Mutations in a nanobody designed against DivK

The target is DivK, a polar-differentiation response regulator from Sphingomonadaceae. The site is a patch of helices and adjoining loops that combines exposed nonpolar side chains with charged ones. All structures and binding outcomes described here are computed, not measured.

Target sequence: MLVVEDNELNLKLFCDLLRAHGHEVLPLRDGRDVVAQALEFRPDLVITDIHLPHVSGLDLIISLKRDPRLALVPIMAVTAYAGKGDEDRIRGAGAQAYVSKPISVLRFIEQVNALL

Starting nanobody sequence: EVQLVESGGGLVEAGGSLRLSCVASGLTSRIRTMAWFRQVPGQEREFVSHISVSDGGTYYADSVKGRFTISRDNAKNAMYLQMNELKPDDTAVYYCAARVPRIRPNGVPTGEIFWGQGTQVTVSS

Residues are numbered sequentially along each chain, not by an antibody scheme. In the starting model, binder A35, F37, H50 and I113 gather around target L72. Binder D55, D62 and R104 form salt bridges with target R91, R66 and D44, respectively. CDR3, the nanobody's third binding loop, also reaches target G22, H23, P74 and L116.

Trial 1 tests S52→D in CDR2, and the variant's affinity is estimated to be close to that of the starting design. The serine has no stable partner on the target, and the aspartate only grazes target Q96. The added charge appears to find little to do, and the mutation is not kept.

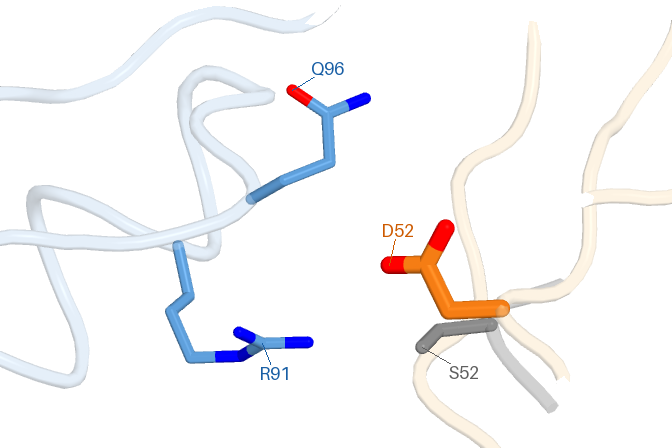
Binder S52→D near target R91 and Q96, with the old side chain in gray, the new one in orange and target residues in blue. In every panel, a dashed line is a polar contact in that particular model; the text counts only contacts that most of the models share.

Trial 2 combines D55→F + Y59→A + P109→N, and the prediction, in short, is far worse binding. Before mutation, binder D55 pairs with target R91, Y59 in CDR2 lies against target K65, A93 and G94, and P109 in CDR3 rests on target H23 and L116. The variant cannot be placed reliably on the target. It gives up a charge, a tyrosine ring and a rigid proline at once, so no single loss can be blamed.

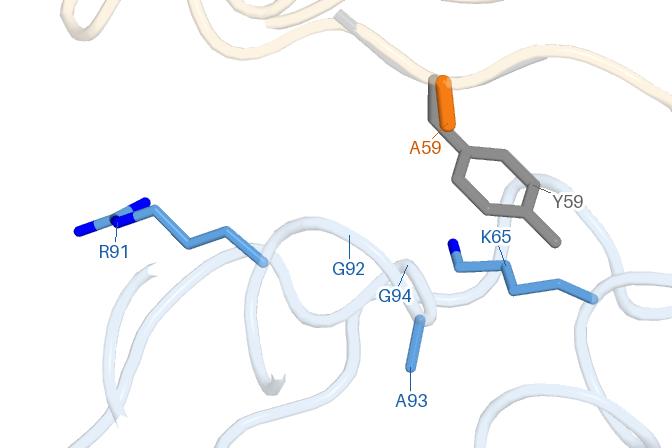
Binder Y59→A near target K65, A93 and G94, with the variant laid onto the earlier design's pose.

In trial 3, the V108→Y variant is predicted to underperform the starting design. This CDR3 valine sits against target G22 and H23, whereas the tyrosine variant has no dependable binding geometry. A large ring may not fit where a compact side chain meets the target loop.

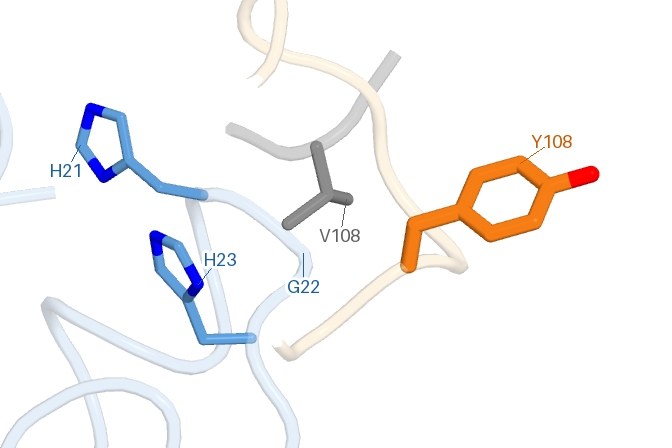
Binder V108→Y near target H21, G22 and H23, with the variant superimposed on the earlier design's pose.

Bearing Y59→N + A97→T + T110→N, the binder of trial 4 is predicted to bind far less strongly. The mutations remove the ring lying on target K65, A93 and G94, enlarge a CDR3 alanine that skims target L72, and replace a CDR3 threonine that hydrogen-bonds to target D44. The resulting complex is too uncertain to show new contacts, and the effects cannot be separated.

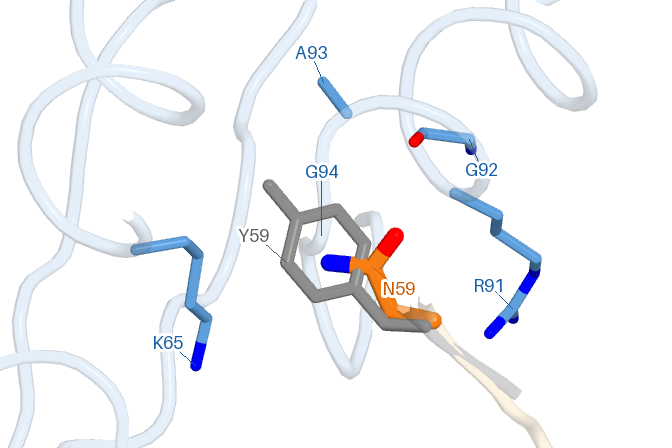
Binder Y59→N near target K65, A93 and G94.

The binder with R99→S, in trial 5, is expected to bind far less tightly than the starting design. In CDR3, R99 hydrogen-bonds to the backbone of target D44 and lies against target P74. With serine, no convincing arrangement on the target emerges. This single mutation points to R99 as important, probably because its long chain supplies both nonpolar contact and a hydrogen-bonding tip at a distance serine cannot span.

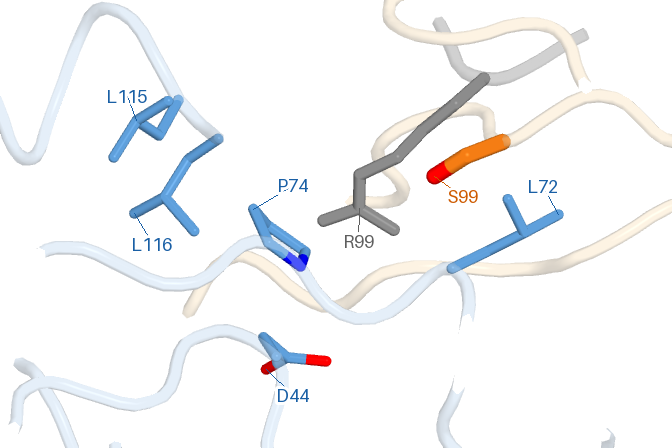
Binder R99→S near target D44, L72 and P74.

Once H50→D + R99→K + V108→N is introduced in trial 6, the nanobody becomes a far weaker binder in the model. The original residues contact target L72, target D44 and P74, and target G22 and H23, respectively, while the placement of their replacements is unresolved. A carboxylate beside the nonpolar target L72 could be costly, but any of the mutations may contribute. The starting design remains the best design so far.

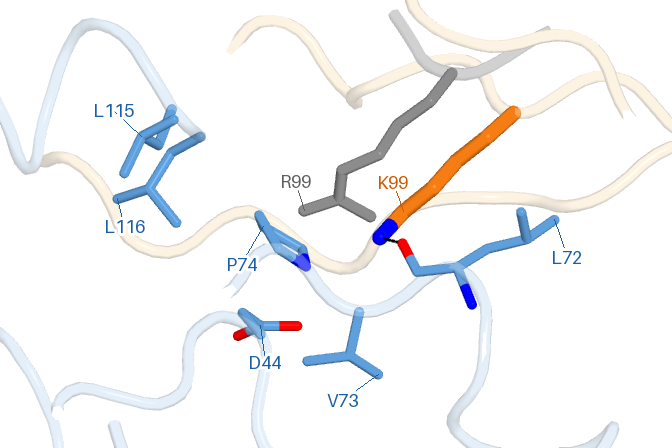
Binder R99→K near target D44, L72 and P74.

Trial 7 tests P101→R in CDR3, and the variant's affinity is estimated to be higher than that of the best design so far. The proline hardly reaches target L116, whereas the arginine settles against it. Elsewhere, binder H50 gains a hydrogen bond to target K65, and binder R32 loses its hydrogen bond and packing with target A114. The longer side chain plausibly helps by covering the leucine, although removing proline may also let the loop adjust. P101→R is carried forward.

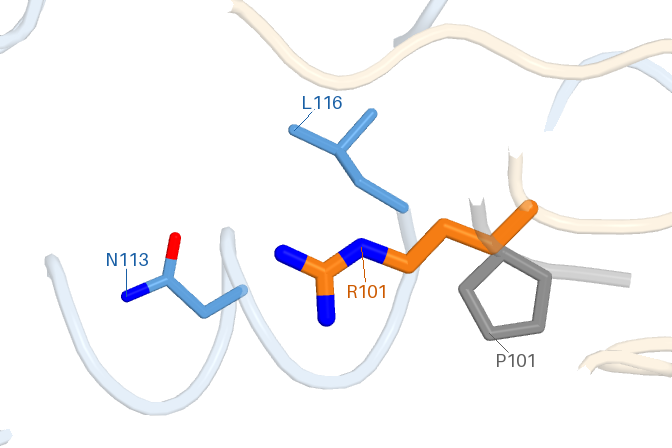
Binder P101→R near target N113 and L116.

For Y59→R, in trial 8, the short prediction is worse binding than the P101→R design. Arginine still lies against target K65 and adds a hydrogen bond to its backbone, but the tyrosine's contacts with target A93 and G94 disappear. The bond from binder H50 to target K65 is also lost. A flat ring probably covers these small residues better, and a positive charge may be unwelcome beside the target's lysine.

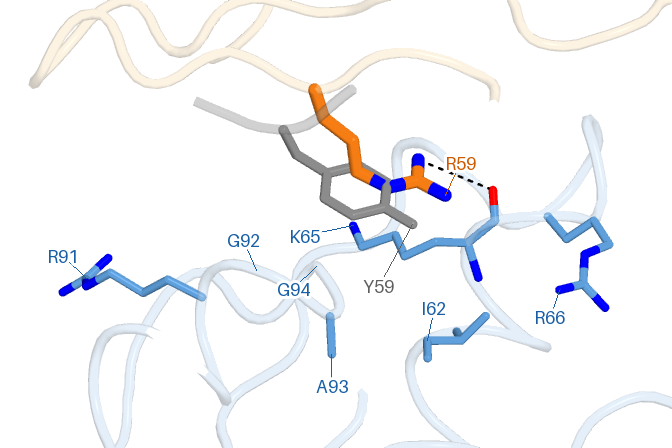
Binder Y59→R near target K65, R66, A93 and G94.

In trial 9, the R102→I variant is predicted to roughly match the best design so far. Neither residue makes a lasting contact with the target, which may explain why this CDR3 position tolerates so different a side chain. The mutation is not kept.

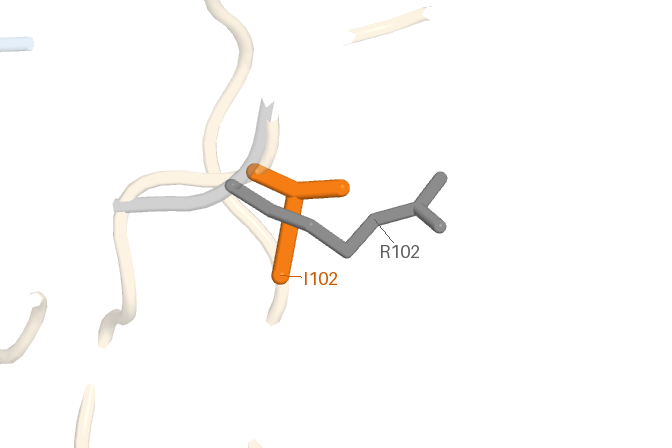
Binder R102→I, with no target residue close enough to be drawn.

Bearing A35→I + R101→S + G111→R, the binder of trial 10 is computed to bind far less strongly. Beforehand, A35 in CDR1 sits against target L72, binder R101 covers target L116, and G111 in CDR3 just brushes target D44. No trustworthy complex is obtained afterward. Crowding at binder positions 35 and 111 and loss of reach at 101 are all possible causes.

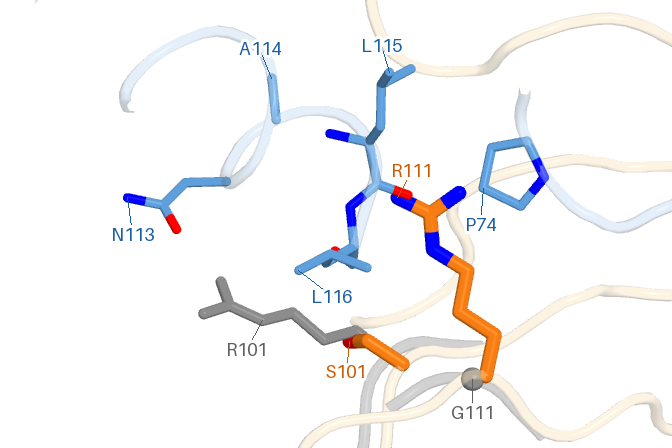
Binder G111→R and R101→S near target P74, L115 and L116, with the variant laid onto the earlier design's pose.

The binder with D55→E + Y59→H + G111→D, in trial 11, is expected to bind far less tightly than the best design so far. The mutations lengthen the acid paired with target R91, shrink the ring over target K65, A93 and G94, and add a negative charge at a position near target D44. Repulsion between the acids is one candidate explanation, but the variant's position on the target is too uncertain to check it.

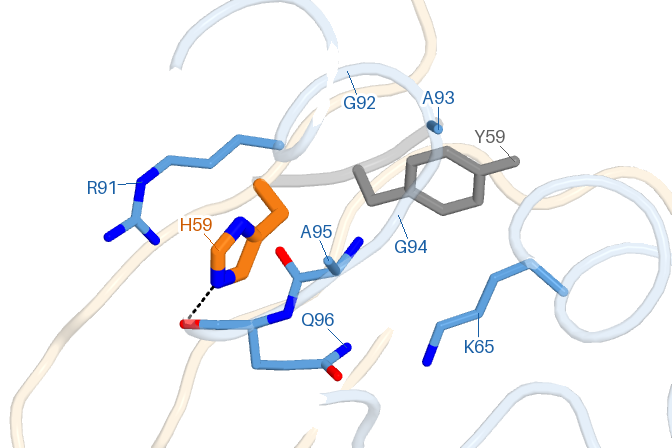
Binder Y59→H near target K65, A93, G94 and Q96.

Once S52→D is introduced in trial 12, now alongside R101, the nanobody is predicted to be neither appreciably tighter nor weaker. As before, a serine with no stable contact gives way to an aspartate at the very edge of target Q96. The best design so far still carries only P101→R.

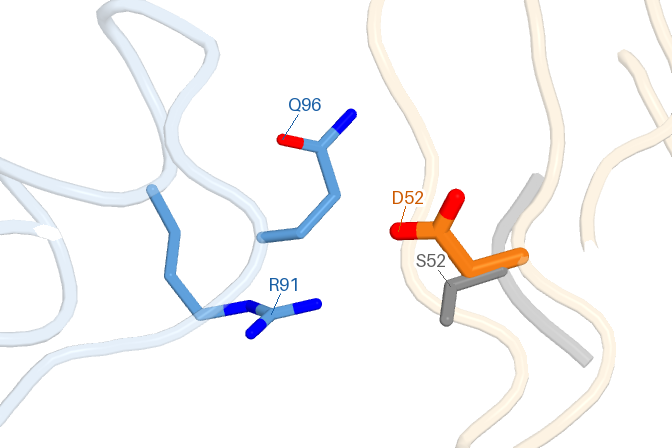
Binder S52→D near target R91 and Q96.

Trial 13 tests R99→K alone, and the variant's affinity is estimated to be lower than that of the best design so far. Arginine bonds to the backbone of target D44 and lies on target P74, whereas lysine moves both its backbone hydrogen bond and its packing to target L72. Positive charge alone seems insufficient. As with serine, the likely shortfall is the absence of arginine's reach and broad, flat guanidinium group.

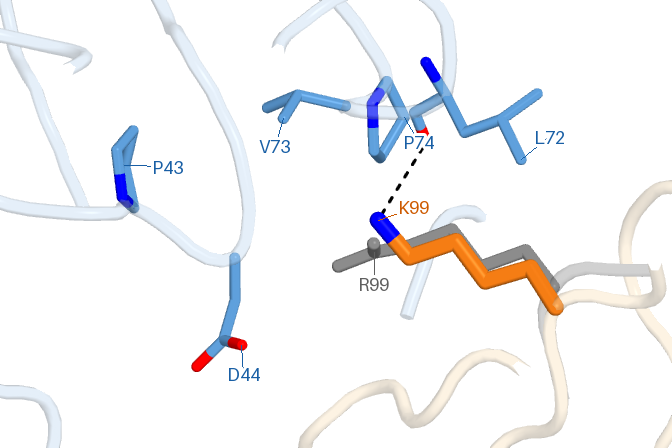
Binder R99→K near target D44, L72, V73 and P74.

For R32→K, in trial 14, the prediction amounts to little or no change in binding. This CDR1 arginine hydrogen-bonds to the backbone of target L116 in the best design so far. Lysine instead bonds to the backbone of target A114 and leans on target L116. The exchange appears roughly even, and arginine is retained.

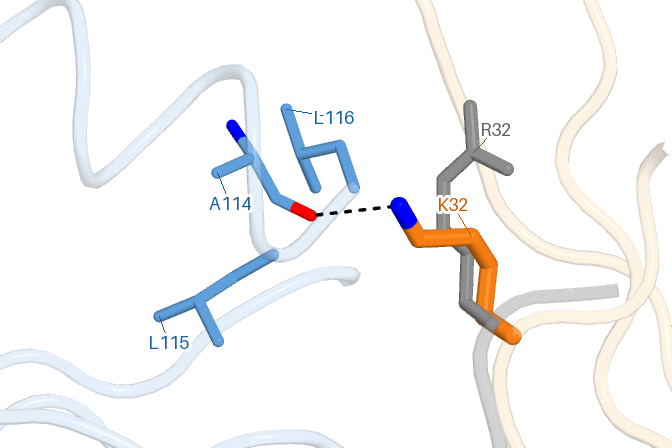
Binder R32→K near target A114, L115 and L116.

In trial 15, the S52→D + T110→G + G111→T variant is predicted to outperform the best design so far. Binder position 110 gives up its hydrogen bond to target D44 and keeps only a glancing contact. The new T111 bonds to that aspartate through its own backbone and packs against target L116, where glycine had merely brushed the aspartate. Binder H50 gains a hydrogen bond to target Q96, and binder R99 trades a hydrogen bond to the backbone of target D44 for one to that of target L72.

Binder D52 again only grazes target Q96 and made little difference alone, so the CDR3 pair is the likelier source of the gain, although no variant isolates it. Moving the threonine along by one position may preserve a polar anchor while adding nonpolar contact. All three mutations are kept.

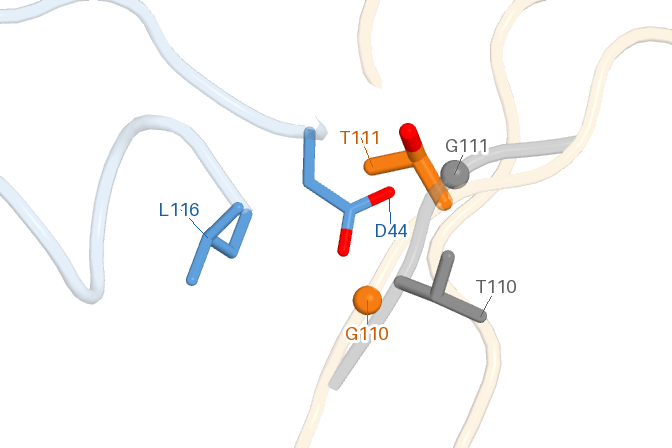
Binder T110→G and G111→T near target D44 and L116.

The best design overall carries S52→D + P101→R + T110→G + G111→T. It is predicted to bind far better than the starting design, and its interface is modelled with moderate confidence.

Final nanobody sequence: EVQLVESGGGLVEAGGSLRLSCVASGLTSRIRTMAWFRQVPGQEREFVSHIDVSDGGTYYADSVKGRFTISRDNAKNAMYLQMNELKPDDTAVYYCAARVRRIRPNGVPGTEIFWGQGTQVTVSS

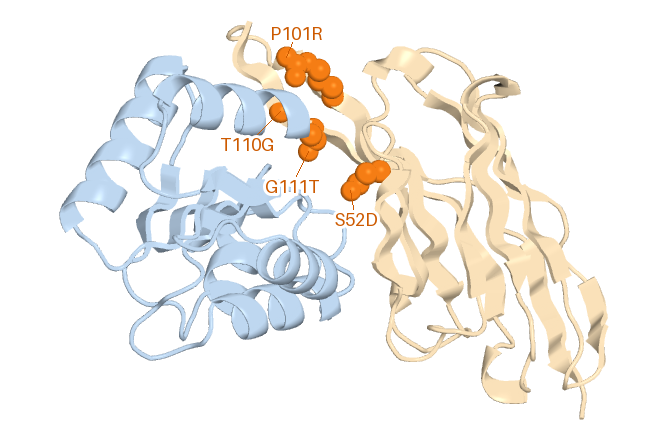
The whole final complex, with the target in pale blue, the binder in pale orange and the side chains that differ from the start as orange spheres.

The predictions favor a binder with arginine at 99, lying on target P74 and bonding to nearby backbone, and tyrosine at 59, covering target K65, A93 and G94. They also favor a compact valine at binder position 108 against target G22 and H23. Both improvements add contact with target L116, first through arginine at binder position 101 and then through threonine at 111, introduced with glycine at 110. The final design retains binder A35, F37, H50 and I113 around target L72, along with the salt bridges from binder D55, D62 and R104, although none of these positions was tested alone.

Binder positions 32, 52 and 102 tolerate the replacements tried. The predictions argue against serine or lysine at 99, arginine at 59 and tyrosine at 108, and against replacing several of the established packing and salt-bridging residues at once.